The starting design is an 89-residue helical minibinder that rests mainly by its fourth helix against its target, S-adenosylmethionine tRNA ribosyltransferase from Burkholderiales.

Target sequence: MTATDSEIEHCIVELLTRRAAASSICPSDAARALGGDGDAWRDLMPAVRKTAARMARQGYIVITQGEATLDPDDIDHGPIRLRRGARFADIPLRRAKTRAPG

Starting design: SHMEELSRRINEALRVIRRARRGEATAREAMRELRRVRRAARKVRGYDPRDLRSIFRLLRRARRERKNLAKVEDIAEDIKATIAWMRLQ

This is the structural model for those sequences.
């Protein structure tokens, strides 16, 4: 099972948007949404963490562990959570008009 | 397995906590689910004991914060993240 950086970013944005602004998600929430039922999500976790780190470097999200905010370059030492960052609203939205014509 | 049970229990607890925040369940019901998480965690073997200690510490914090369901949800999310981390190890 593979997923692109763009697909993972889209998933993270969607999950965070559906939650209250102060809420968080676990990276495994994105991995499960992309990988479906079963254990496929485990194989996606390295890619999800990599995309999350990139998004955090861009200020789109904040990566936390407990009450600490983590450096995006140092996230591989335990469980993490993802929250909206200061630039969350700046994430490029899909502007293509892909809705069915009506 | 006991880890699978623990995983199911934290997800159920989060569902009940979120329902309680919407007035669709009680705080008492939410805390009961977290007690079931604790019981399940006590059965888990073969994992790093530091991660299990973290889960028990978080469960104690959640009980202390029981009157603030937003904080309880935040703590339960940390428990879920820890369980996911353990399953990747």
């Amino acid at each position: 099972m593979t997923a692109t950086d763009s697909e993972i970013e889209h998933c993270i944005v969607e999950l965070l948007t559906r939650r209250a602004a102060a809420s968080s998600i676990c990276p495994s929430d994105a991995a499960r949404a992309l990988g479906g039922d079963g254990d496929a999500w485990r194989d996606l976790m390295p890619a999800v963490r990599k995309t999350a780190a990139r998004m955090a470097r861009q200020g789109y999200i904040v990566i936390t562990q407990g009450e600490a905010t983590l450096d995006p370059d140092d996230i591989d030492h335990g469980p993490i959570r993802l929250r909206r960052g200061a630039r969350f609203a700046d994430i490029p939205l899909r502007r293509a008009k892909t809705r069915a014509p009506g | 397995s006991h880890m699978e049970e623990l995983s199911r229990r934290i997800n159920e607890a989060l569902r009940v906590i979120r329902r309680a925040r919407r007035g669709e369940a009680t705080a008492r019901e939410a805390m009961r689910e977290l007690r079931r998480v604790r019981r399940a965690a006590r059965k888990v073997r073969g994992y790093d004991p530091r991660d299990l200690r973290s889960i028990f510490r978080l469960l104690r914090r959640a009980r202390r914060e029981r009157k603030n369901l937003a904080k309880v949800e935040d703590i339960a999310e940390d428990i879920k993240a820890t369980i996911a981390w353990m399953r990747l190890q």

Along that helix, binder D74, E77 and D78 form salt bridges with a cluster of target arginines: R19, R81 and R83. Farther on, binder W85 lies against the target loop H77, G78 and P79, and binder L88 meets target W41, R42 and M45. All structures here are computed, and every verdict on binding comes from a prediction rather than a measurement. Each round mutates the template, meaning the best design so far, and is compared with it.

Round 1 tries R18Y+A81M, which ranks far lower. Binder R18 starts near the like-charged target R19, while binder A81 grazes target C26, P79, I80 and R81. The variant cannot be placed reliably. Methionine may overfill the alanine's space, but the two mutations are not separated.

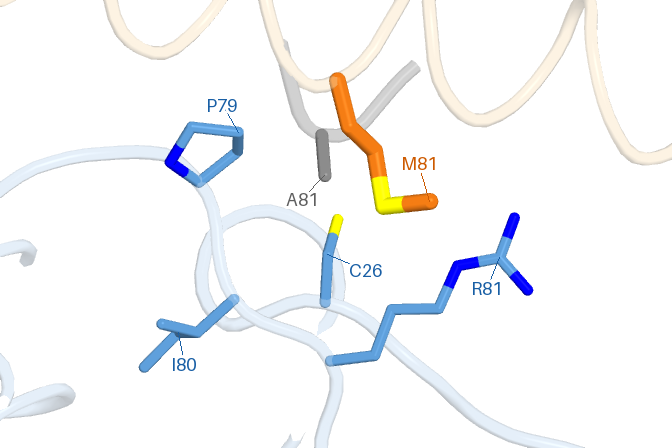
A81M beside target C26, P79, I80 and R81, with the old side chain gray, the new one orange and target residues blue. These views use one predicted model apiece and draw its polar contacts as dashes; the discussion ignores those that don't recur across predictions.

In round 2, D74S+T82V gives much lower predicted affinity. Serine keeps the backbone hydrogen bond to target R81 but loses the salt bridges to R81 and R83, while valine sits more snugly on target P79. The lost charge is the likelier cause, since a neutral hydroxyl poorly replaces a carboxylate between arginines.

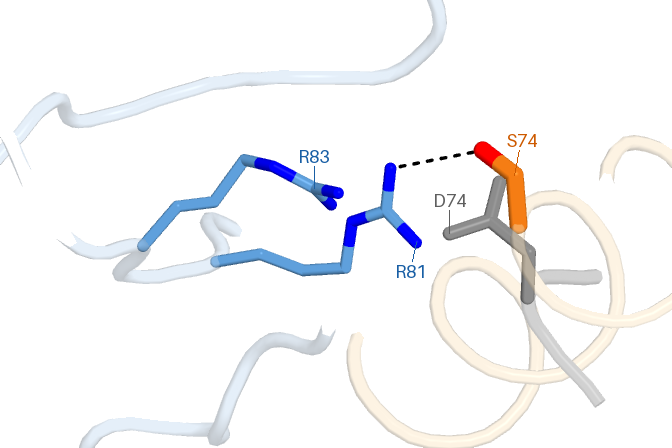
D74S with target R81 and R83.

Round 3, A81D+W85Y, ranks far lower, and no dependable binding geometry emerges. Aspartate may bury a charge in the alanine's close quarters, and tyrosine offers the target loop at P79 less surface than tryptophan. Either could be responsible.

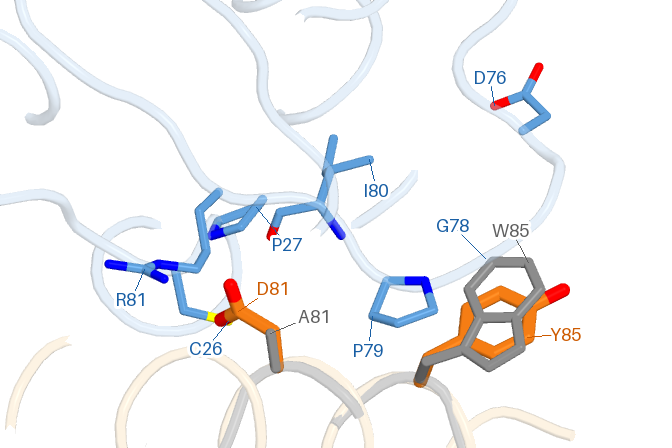
A81D+W85Y laid onto the template's pose, with target C26, P27, D76, G78, P79, I80 and R81.

With R18H in round 4, the rank is essentially unchanged. Histidine removes the positive charge near target R19 and makes no lasting contact, so that repulsion seems to cost little. The starting design remains the template.

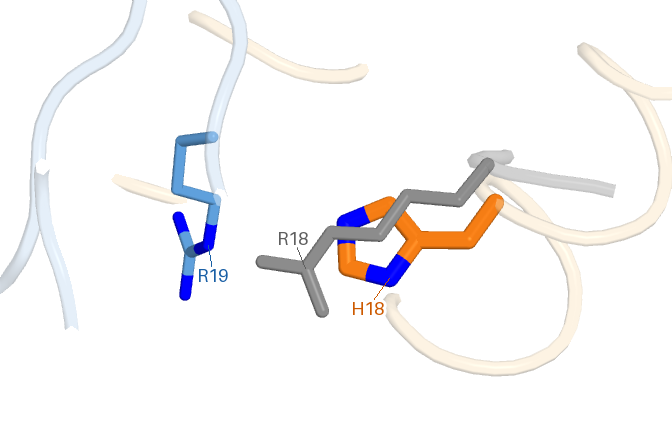
R18H with target R19.

Round 5 brings R61N+R87E, and predicted affinity is higher. Binder position 61 loses its salt bridge to target E67. At binder position 87, glutamate gives up a bridge to target D39 but turns repulsion from target R32 into attraction, keeping the contacts with W41 and R42. The charge reversal plausibly explains the gain, though it is not tested alone. Both mutations enter the template.

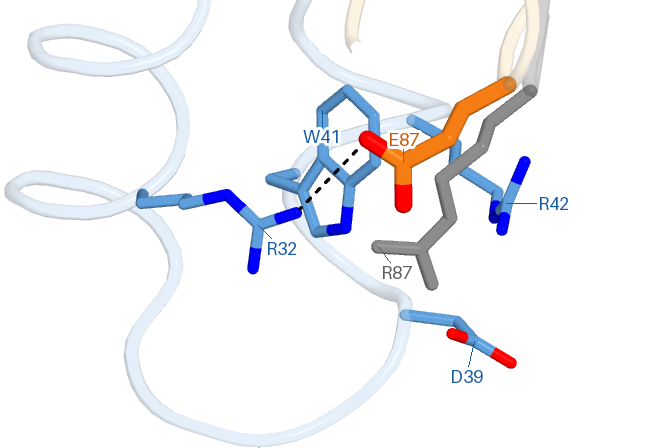
R87E with target R32, D39, W41 and R42.

In round 6, N61R+K80Y ranks higher. The restored arginine finds no stable partner. Tyrosine trades lysine's salt bridge with target D29 for hydrogen bonds to D29 and R32, lies against C26 and D29, and removes a positive charge near target R19. A ring with a polar tip appears to suit this mixed surface. The pair is carried forward.

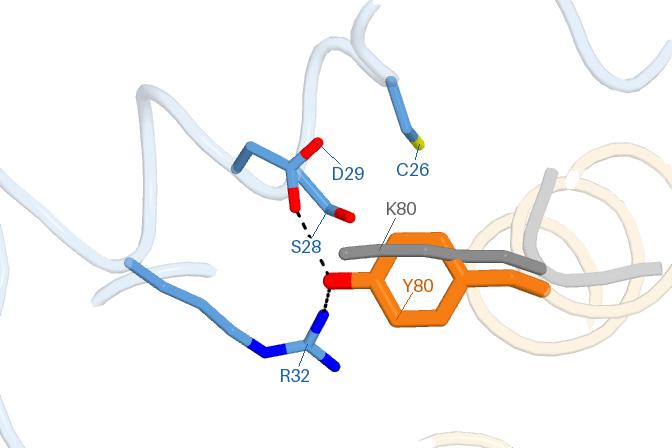
K80Y with target C26, S28, D29 and R32.

Round 7 tests D78Y+T82L, for which predicted affinity is far lower. Tyrosine reaches target Q65, G66 and P79, and leucine also leans on P79. However, the salt bridge from binder D78 to target R81 disappears, as do binder D74's bonds to that arginine. Extra packing apparently cannot repay the loss.

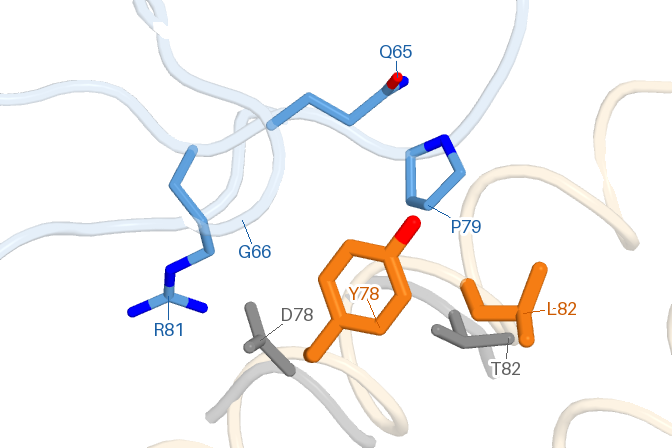
D78Y+T82L with target Q65, G66, P79 and R81.

Y80W+W85L, in round 8, ranks much lower and yields no trustworthy placement. Tryptophan lacks the hydroxyl that tyrosine offers target D29 and R32, and leucine would cover less of target R49 and the P79 loop. Their shares of the damage are unknown.

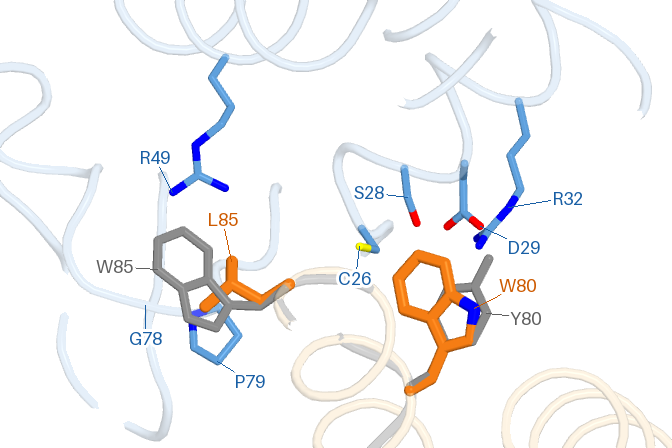
Y80W+W85L laid onto the template's pose, with target C26, S28, D29, R32, R49, G78 and P79.

Round 9 combines S7D+D78Q, and predicted affinity is much lower. Binder D7 gains a salt bridge to target R32, and binder A84 settles against target W41. Glutamine, though, only brushes target G66 and R81, and binder D74 again loses its hold on R81. This suggests that the two binder aspartates work together.

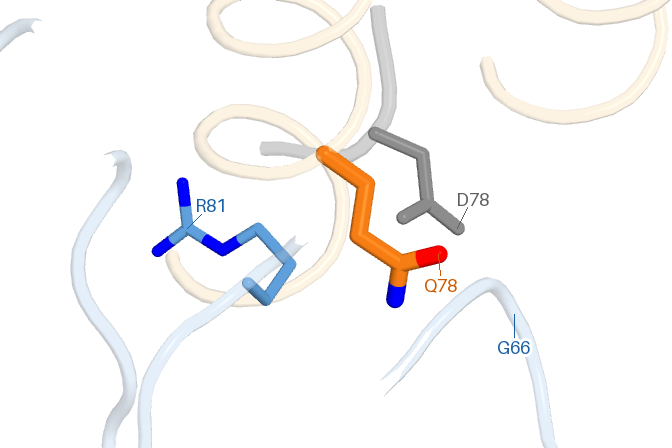
D78Q with target G66 and R81.

In round 10, L88V ranks higher and joins the template. Valine touches the same target residues as leucine: W41, R42 and M45. The shorter, branched side chain may fit more comfortably, but the contacts do not explain the gain.

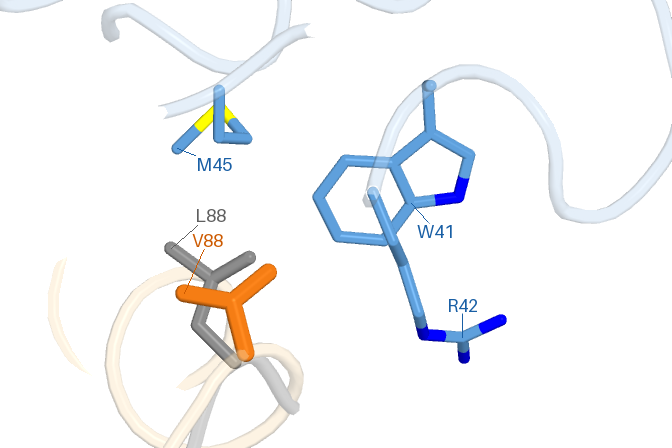
L88V with target W41, R42 and M45.

For Y80H in round 11, predicted affinity is lower. Histidine stays against target C26 but loses tyrosine's packing on D29 and its hydrogen bonds to D29 and R32, perhaps for lack of reach. Elsewhere, binder S7 gains a hydrogen bond to target R32, and binder E4 comes near the like-charged target D39.

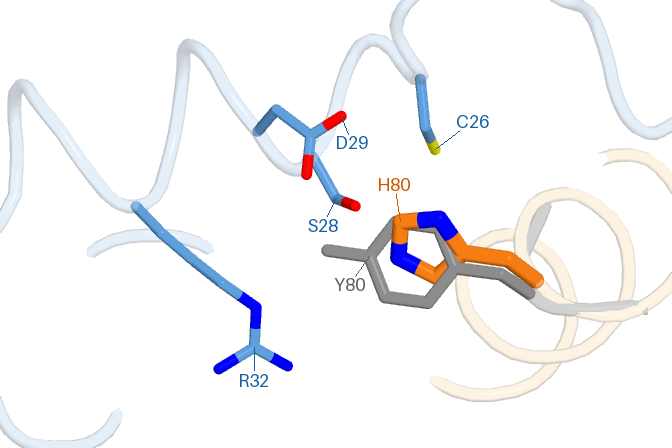
Y80H with target C26, S28, D29 and R32.

Round 12, S7F, ranks about level with the template and is not kept. Phenylalanine rests on target R32, which serine only skims, but binder Y80 loses its hydrogen bond to that residue. The two effects may cancel.

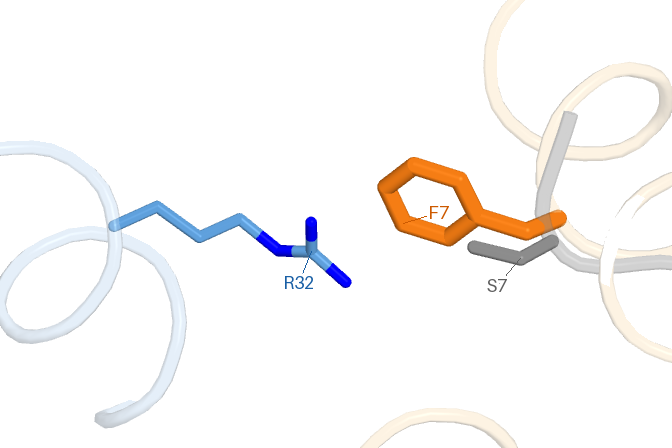
S7F with target R32.

D78M ranks far lower in round 13. Methionine contacts target G66 in place of the salt bridge to R81, and binder D74 loses its backbone hydrogen bond there. Binder E77 picks up a bridge to target R81, evidently without compensating. This single mutation confirms the importance of binder D78 that the earlier pairs only suggest.

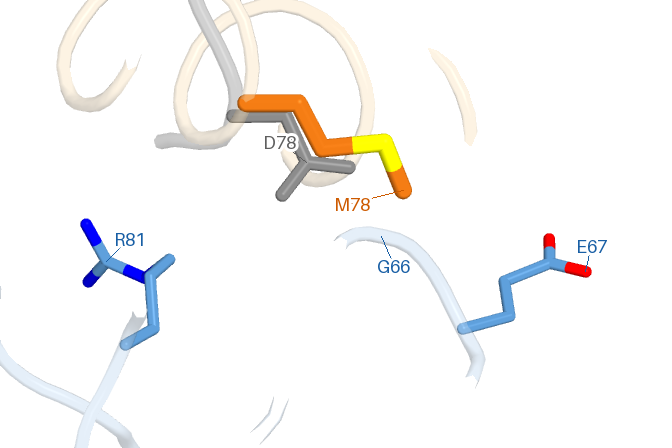
D78M with target G66, E67 and R81.

Round 14 makes the mutation D74E, and predicted affinity is far lower. Glutamate keeps the same kinds of bonds to target R81 and R83, so local contacts do not explain the drop. Distant binder E87 loses its backbone hydrogen bond to target R42, hinting that the longer side chain shifts the helix.

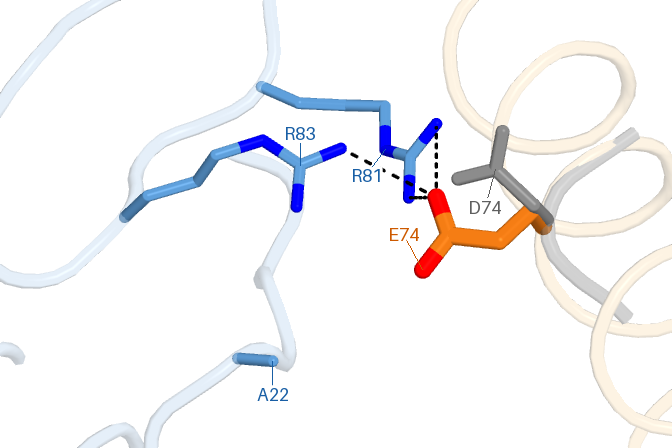
D74E with target A22, R81 and R83.

In round 15, Y80L ranks much lower. Leucine retains only the contact with target C26, and binder E87 again loses its backbone bond to target R42. With neither a ring nor a polar group, leucine seems to replace even less of tyrosine's role than histidine does.

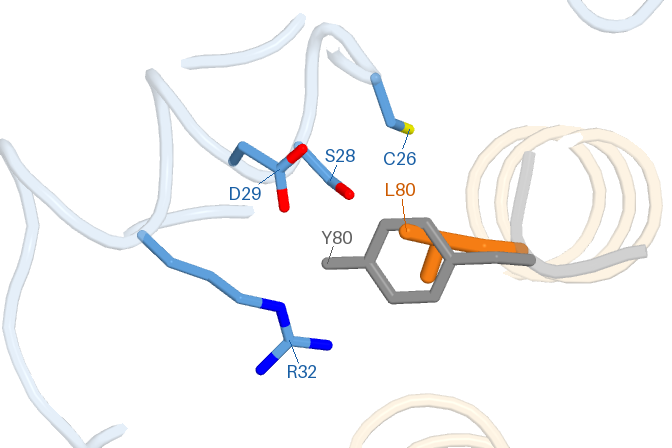
Y80L with target C26, S28, D29 and R32.

S7W, in round 16, leaves predicted affinity about where it is. Tryptophan covers target R32 and W41, but binder Y80 loses its hydrogen bond to target R32 and its packing on D29, and binder E77 switches from target R19 to R81. As with phenylalanine, new contacts seem to displace old ones, and the template stands.

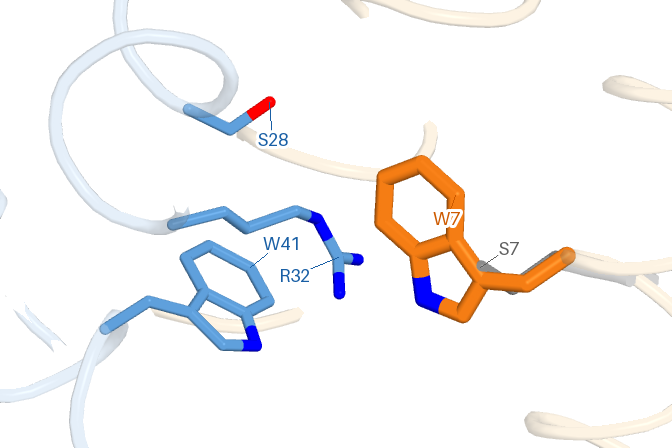
S7W with target S28, R32 and W41.

Round 17 tries E87Q, which ranks much the same and is not adopted. Glutamine loses the salt bridges to target R32 and R42 but preserves the packing on W41 and the backbone hydrogen bond to R42. Negative charge thus looks dispensable here, and the gain in round 5 may owe more to removing arginine.

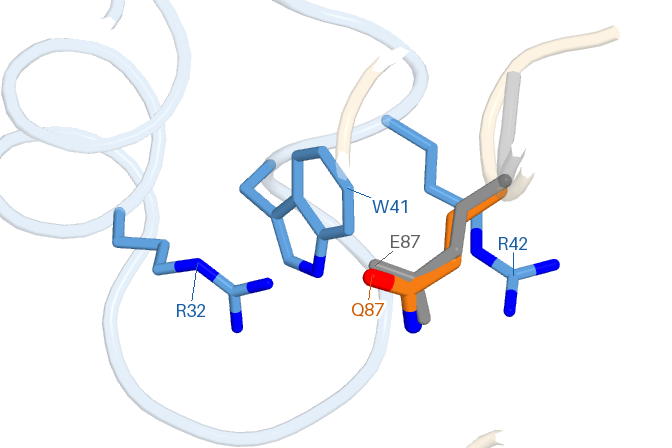
E87Q with target R32, W41 and R42.

The best design is the template from round 10, which carries K80Y+R87E+L88V and ranks far higher than the start, with a confidently predicted interface.

Final sequence: SHMEELSRRINEALRVIRRARRGEATAREAMRELRRVRRAARKVRGYDPRDLRSIFRLLRRARRERKNLAKVEDIAEDIYATIAWMEVQ

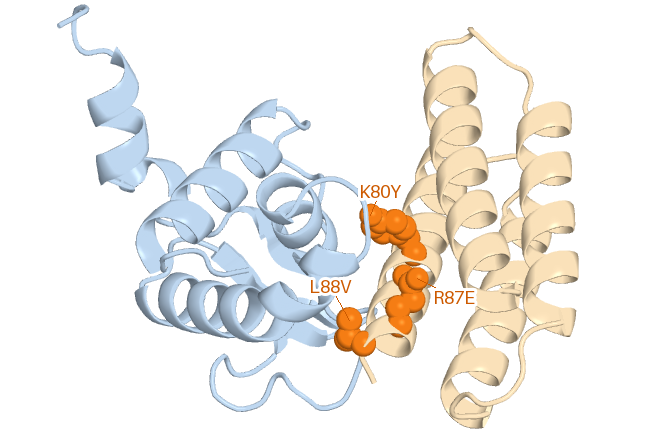
The final complex, with the target pale blue, the binder pale orange and the side chains that differ from the start as orange spheres.

The predictions favor a binder whose fourth helix carries the interface. Facing target R81 and R83, they favor aspartate at binder positions 74 and 78: every variant that neutralizes either ranks far lower, and so does glutamate at 74. Binder position 80 does best with tyrosine, which lies on target C26 while hydrogen bonding to D29 and R32. Near target W41 and R42, binder position 87 accepts glutamate or glutamine, and position 88 prefers compact valine to leucine. A small alanine at binder position 81 and a broad tryptophan at 85 are worth keeping, although that evidence comes only from paired mutations. Aromatic bulk at binder position 7 adds contacts without raising predicted affinity. The things to avoid are trading the aspartates' salt bridges for packing, stripping away the tyrosine's hydrogen bonds and, probably, placing positive charge beside target R32.